Side-chain substitutions in a nanobody designed against a DNA methyltransferase

Target, a DNA methyltransferase or one domain of it: MNDIRTDFTKNVIALIQSVPRGKVATYGLIARLAGNPRASRQVGWLLHSSTDKYDLPWQRIIKSDGRLSFPSYSSHFMRQKNKLEEEGVSIINGRVDLKIFLWGNDDDL

Starting nanobody, numbered sequentially along the chain: DVQLVESGGGLVQAGGSLRLSCAASGFISGTSVLYWGRQAPGKGREWVSGILYSGGVKAYASSVKGRFTISRDNAKNTLYLQMNNLKPEDTALYYCARWTYDSDTPEEYEYWGQGTQVTVSS

Predicted starting complex, target first:
Amino acid sequence: MNDIRTDFTKNVIALIQSVPRGKVATYGLIARLAGNPRASRQVGWLLHSSTDKYDLPWQRIIKSDGRLSFPSYSSHFMRQKNKLEEEGVSIINGRVDLKIFLWGNDDDL
Amino acid sequence: DVQLVESGGGLVQAGGSLRLSCAASGFISGTSVLYWGRQAPGKGREWVSGILYSGGVKAYASSVKGRFTISRDNAKNTLYLQMNNLKPEDTALYYCARWTYDSDTPEEYEYWGQGTQVTVSS
């Protein structure tokens, strides 16, 4: 019996690594693309536990409403914001405009 | 409304190949994940493969990796699953699904096909 969590974990890591500079993905998008649409919280946990090991572009993973991953008063919020802005991703009122910056928009050919 | 219709299923001998299609009708806008799932008799639903609609990024269940290839033709609004080296355990009803995030209404929508039967004889 194969461990479905092992397949999901591998897919999540590979998909996060694939998010291009200047684009963002949501936890839910990654979870669905990796095979478990109900596991967006597990994507967040894997990001926390695996970023240093795999050098993941953690800044590119944000909440489904476009908000950054951390409270606006936190140092991690400022670090995520600065990294995204260096990539050309605009942050307005703590939110990314998903119409413009969400990975996989219909306009990509 | 979006409608998904699968085709290409059938009876095939082990080691054989089939190509499934999933044709979509209706307007599709926003960010989408397209995927194939399957359900074998007496078992729960199993995710098989997914693809990001616009970017070509793909993911596979380990049980099919290296044997199945997901692809899409956005001009024809069609999703494909090329299934090679089929095994009896691949026998199932195969269905396509589409998850869409509409940034204009910030709503998520999910659409499902009826399925196409694949039967692999030993």

All structures and binding effects described here are computed predictions, and none has been measured in the laboratory.

1. The model suggests that T31I leaves affinity far lower than in the starting design, the initial reference. T31, in the binder's CDR1, rests against target L102 and G104. The mutant cannot be placed reliably on the target, perhaps because the larger, wholly nonpolar isoleucine fits poorly so near the target backbone.

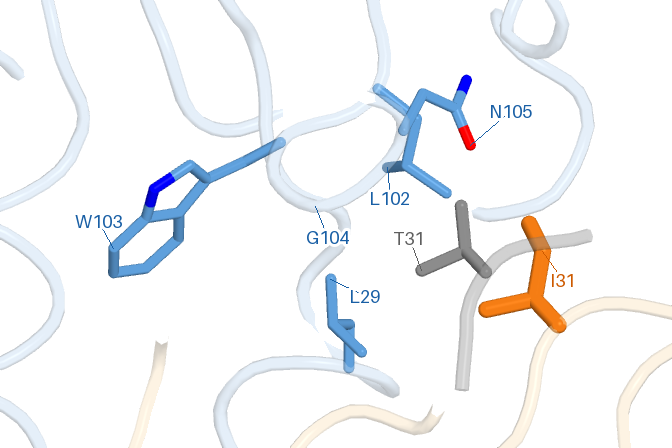
T31I near target L29, L102 and G104, with the old side chain gray, the new one orange and target residues blue. In every panel, a dashed line is a polar contact in that particular model; the discussion ignores those that don't recur across predictions.

2. According to the prediction, the G30A mutant binds far worse than the reference. The backbone of G30 in CDR1 hydrogen-bonds to target D106, and with alanine no dependable complex emerges. Since alanine has the same backbone groups, the likely difficulty is its added methyl or its narrower range of conformations.

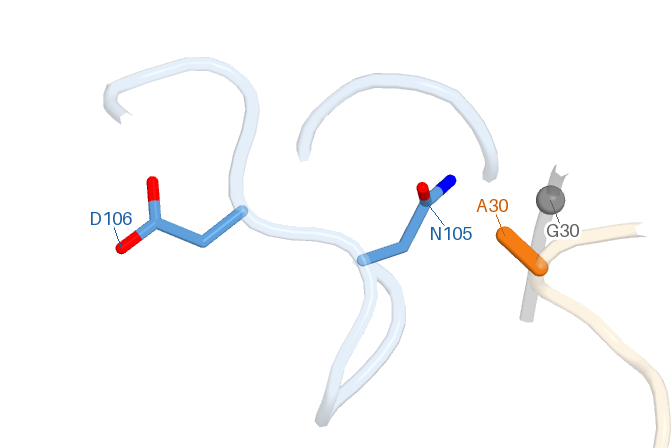
G30A beside target N105 and D106.

3. The predicted effect of Y101L on binding is positive, and this mutant becomes the reference. The CDR3 tyrosine lies against target L98 and L102, whereas leucine only grazes these, T26 and S64. In CDR1, T31 gains contact with target L29, S32 hydrogen-bonds to target D106, and G30 now bonds to that residue's backbone. The smaller side chain may let the rest of the binder settle more favorably.

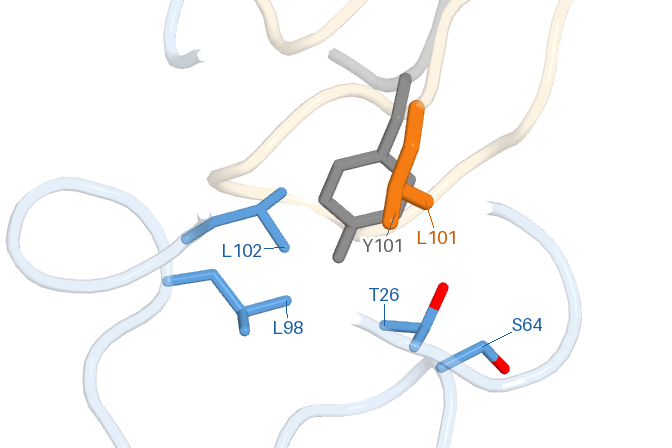
Y101L among target T26, S64, L98 and L102.

4. Modelling suggests that S103D lowers affinity. Serine in CDR3 touches target L98 and K99, while aspartate retains only K99 and forms no salt bridge with it. Binder G30, S32 and Y53 also lose their contacts with target D106. The carboxylate may pay a cost for shedding water without gaining a charge pair in return.

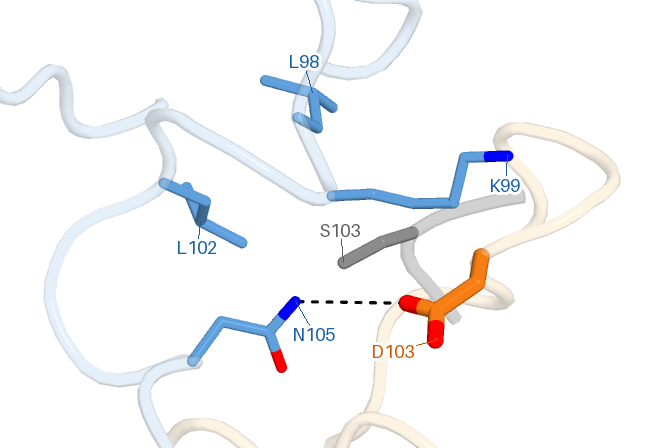
S103D with target L98, K99, L102 and N105.

5. The S54Y mutant is predicted to bind much more weakly than the reference. S54 in CDR2 hydrogen-bonds to the backbone of target G104 and fits against G104 and L109. Tyrosine yields no trustworthy bound arrangement, which suggests too little room for a ring beside this target loop.

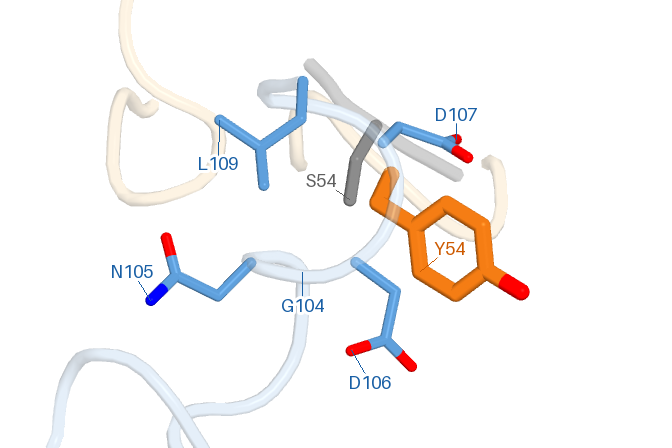
S54Y beside target G104, N105, D106 and L109.

6. The computed effect of L52V on binding is strongly negative. L52 in CDR2 sits against target W103 and G104, and with valine the binder's placement becomes uncertain. Valine is also hydrophobic, but it is shorter and branches nearer the backbone, so it probably cannot fill the same space.

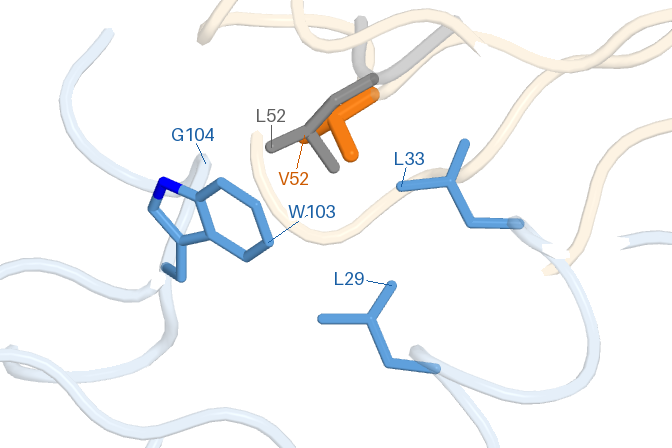
L52V facing target L29, L33, W103 and G104.

7. The model suggests that E108P leaves affinity far lower than before. E108 in CDR3 forms a salt bridge with target R32, whereas proline makes no lasting contact. Binder G30 and S32 lose their hydrogen bonds to target D106, and new packing, including binder Y35 against target R32, does not compensate. Either the lost charge or proline's constraint on the backbone could be responsible.

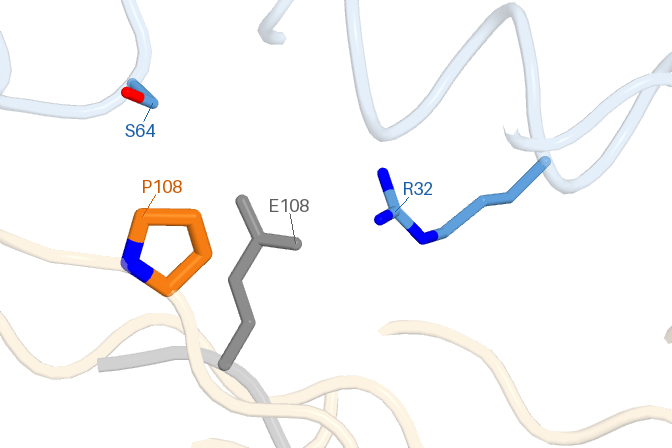
E108P with target R32 and S64.

8. According to the prediction, the I28K mutant binds about as well as the reference, which is retained. I28 in CDR1 only brushes target D106, and lysine finds no stable partner. Binder V33 and L52 gain packing against target R32 and L29, respectively. The same D106 contacts disappear as with S103D, so their loss alone need not be costly.

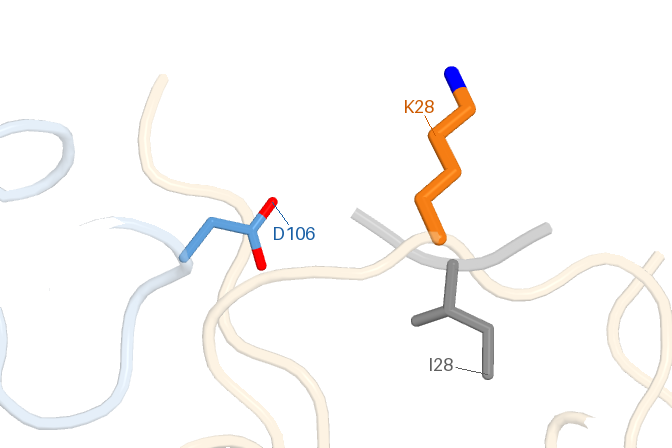
I28K near target D106.

9. The predicted effect of S29H on binding is neutral, and it is not carried forward. Serine in CDR1 lightly touches target D106 and D107, and histidine makes only glancing contact with D106. Neither side chain appears to contribute much in this reference.

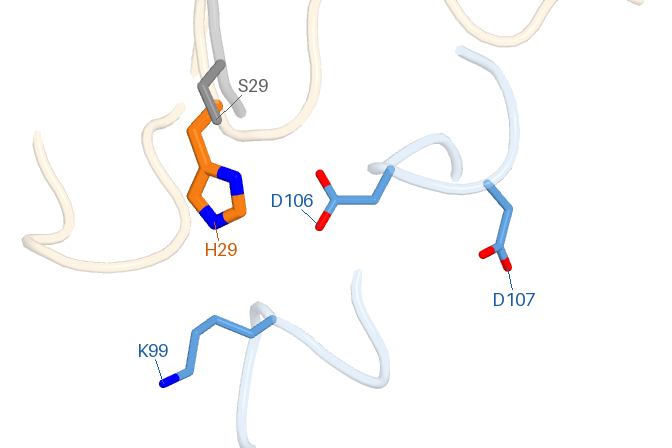
S29H with target K99, D106 and D107.

10. In the model, P106E leaves affinity about where it was, so the reference stands. Both residues touch target D65 from CDR3, and glutamate adds a salt bridge to target R95, while binder S54 loses its hydrogen bond to target G104. These changes may cancel, or the new charge pair may offer little over contact with water.

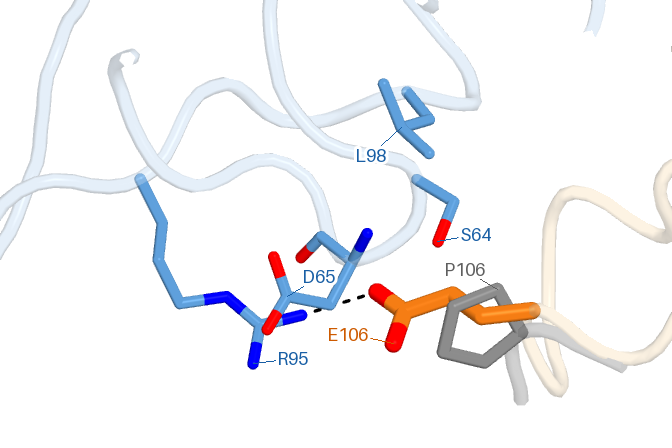
P106E near target S64, D65, R95 and L98.

11. The L52K mutant is predicted to bind far worse than the reference. Leucine packs against target W103 and G104, but lysine gives no reliable complex. A charged amine is probably poorly accommodated in this largely nonpolar setting.

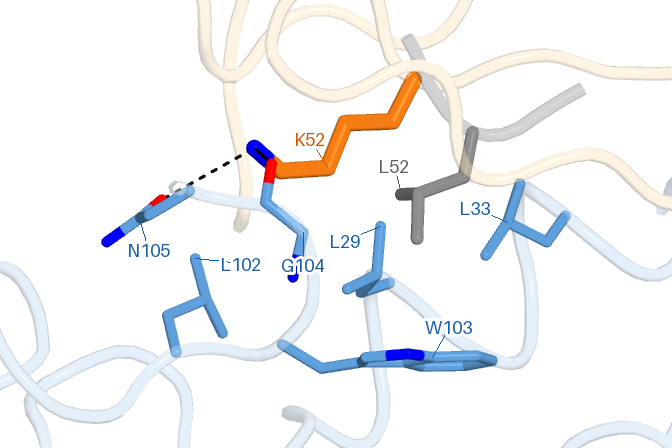
L52K facing target L29, L33, W103 and G104.

12. The modelled effect of L52F on binding is strongly negative. No convincing bound structure replaces the one in which leucine meets target W103 and G104. Phenylalanine preserves the nonpolar character but adds a broad, rigid ring, implying that shape matters here as well as hydrophobicity.

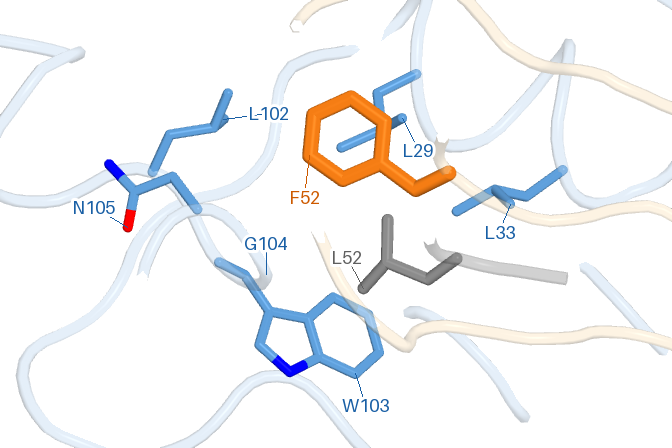
L52F among target L29, L33, W103 and G104.

13. The model suggests that G55V raises affinity, and it joins Y101L in the reference. Glycine in CDR2 makes no persistent contact, whereas valine reaches target W103 and D108. Binder L52 also gains target L33. Around target D106, binder S29 gains a hydrogen bond, the G30 bond rearranges, and S32 and Y53 lose contact. Fuller coverage of the target tryptophan plausibly explains the improvement.

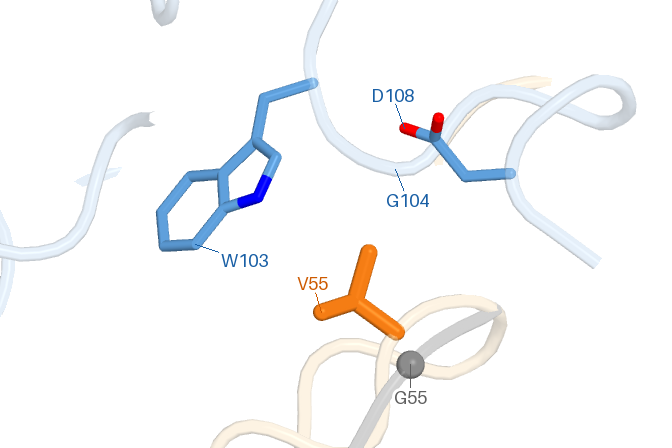
G55V with target W103, G104 and D108.

14. According to the prediction, the W99R mutant binds far worse than the reference. W99 in CDR3 lies against target L29 and R32, and with arginine the binding geometry is unresolved. The substitution removes a broad nonpolar surface and would put a positive charge near R32, both probably unfavorable.

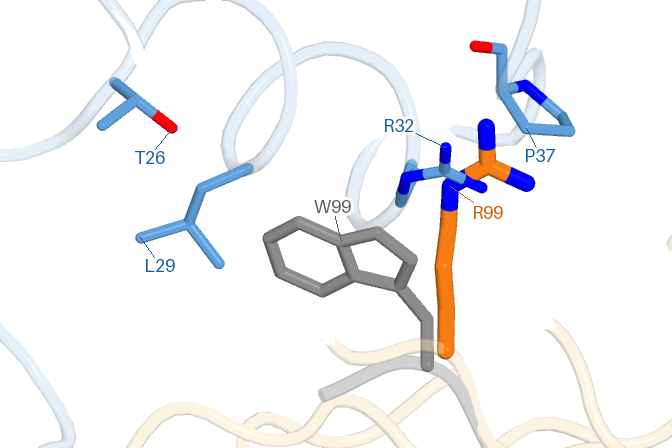
W99R, laid onto the earlier design's pose, with target T26, L29, R32 and P37.

15. The computed effect of V57L on binding is strongly negative. Valine in CDR2 touches target W103, and leucine keeps that contact while adding target L15. However, binder S29 and G30 lose their hydrogen bonds to target D106, and binder S54 parts from target D108. The longer side chain may gain its local contact by shifting the wider interface.

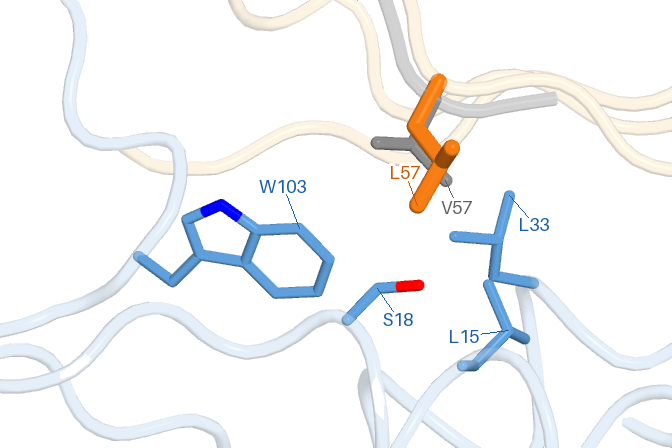
V57L near target L15, S18, L33 and W103.

16. Modelling suggests that F27Y leaves affinity essentially unchanged, and it is not retained. Phenylalanine in CDR1 skims target D106, while tyrosine hydrogen-bonds to it. Binder T31 also bonds to the backbone of target W103, and binder P106 meets target L98. These added contacts do not explain the neutral outcome.

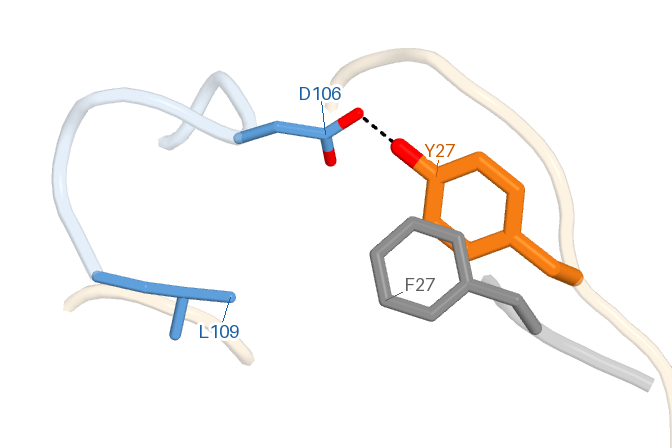
F27Y beside target D106 and L109.

17. The L52Y mutant is predicted to bind far worse than the reference. Tyrosine keeps leucine's contacts with target L33, W103 and G104, adds L29, and hydrogen-bonds to the W103 backbone. Meanwhile, binder S29 and G30 lose their bonds to target D106, and binder T31 loses target L29. The ring may crowd CDR1 aside, consistent with a site suited to leucine's size and shape.

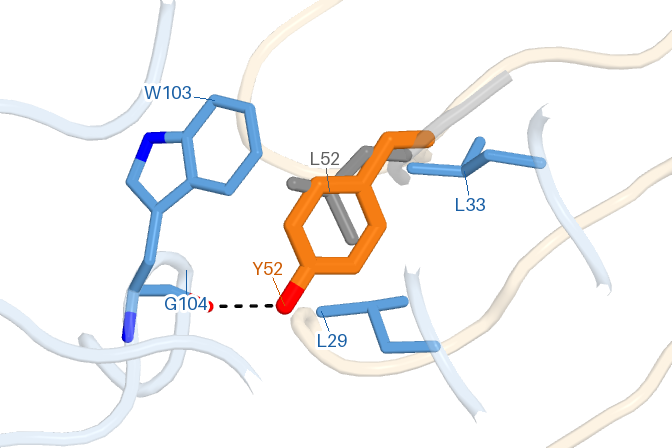
L52Y with target L29, L33, W103 and G104.

18. The predicted effect of K58T on binding is positive, and this mutant becomes the reference. Lysine in CDR2 has no steady partner on the target, and threonine only just reaches target L15. So slight a contact does not account for the gain.

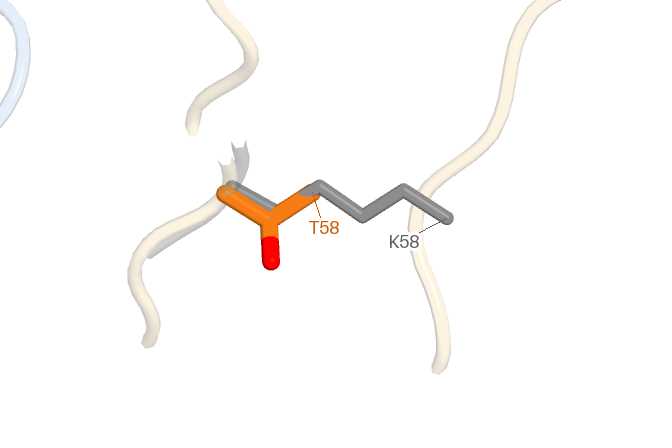
K58T, with no target residue close enough to be drawn.

The best design overall combines Y101L, G55V and K58T and is predicted to bind far better than the starting nanobody.

Final sequence: DVQLVESGGGLVQAGGSLRLSCAASGFISGTSVLYWGRQAPGKGREWVSGILYSVGVTAYASSVKGRFTISRDNAKNTLYLQMNNLKPEDTALYYCARWTLDSDTPEEYEYWGQGTQVTVSS

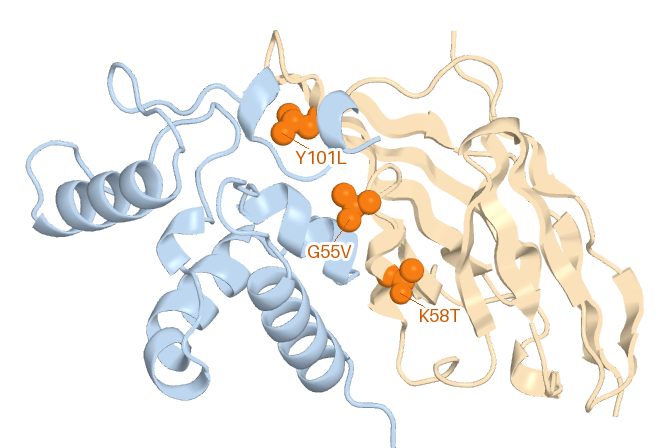
The whole final complex, with the target pale blue, the binder pale orange and side chains that differ from the start as orange spheres.

The predictions favor closely fitted nonpolar side chains over target L29, L33 and W103. In the binder, this means leucine at 52, valines at 55 and 57 against the target tryptophan, and W99 against target L29 and R32. Leucine is preferred to tyrosine at binder position 101, and threonine to lysine at 58, although their direct contacts explain little. Along the target stretch from L102 to L109, the model favors small binder residues, with G30, T31 and S54 all forming hydrogen bonds there in the final design.

Acidic binder residues complement the target's basic ones. In the final complex, binder D104 pairs with target K99 and binder E110 with target R32, though neither position is varied here. Glutamate is also favored over proline at binder position 108, even though its salt bridge is not among the final contacts.

The predictions argue against enlarging binder positions 30, 31, 54 or 57, replacing L52 with a shorter or aromatic residue, and introducing positive charge at 52 or 99 or aspartate at 103. Extra polar contacts from binder positions 27 and 106 bring no expected gain, and added packing appears useful only when it suits the fit of the interface as a whole.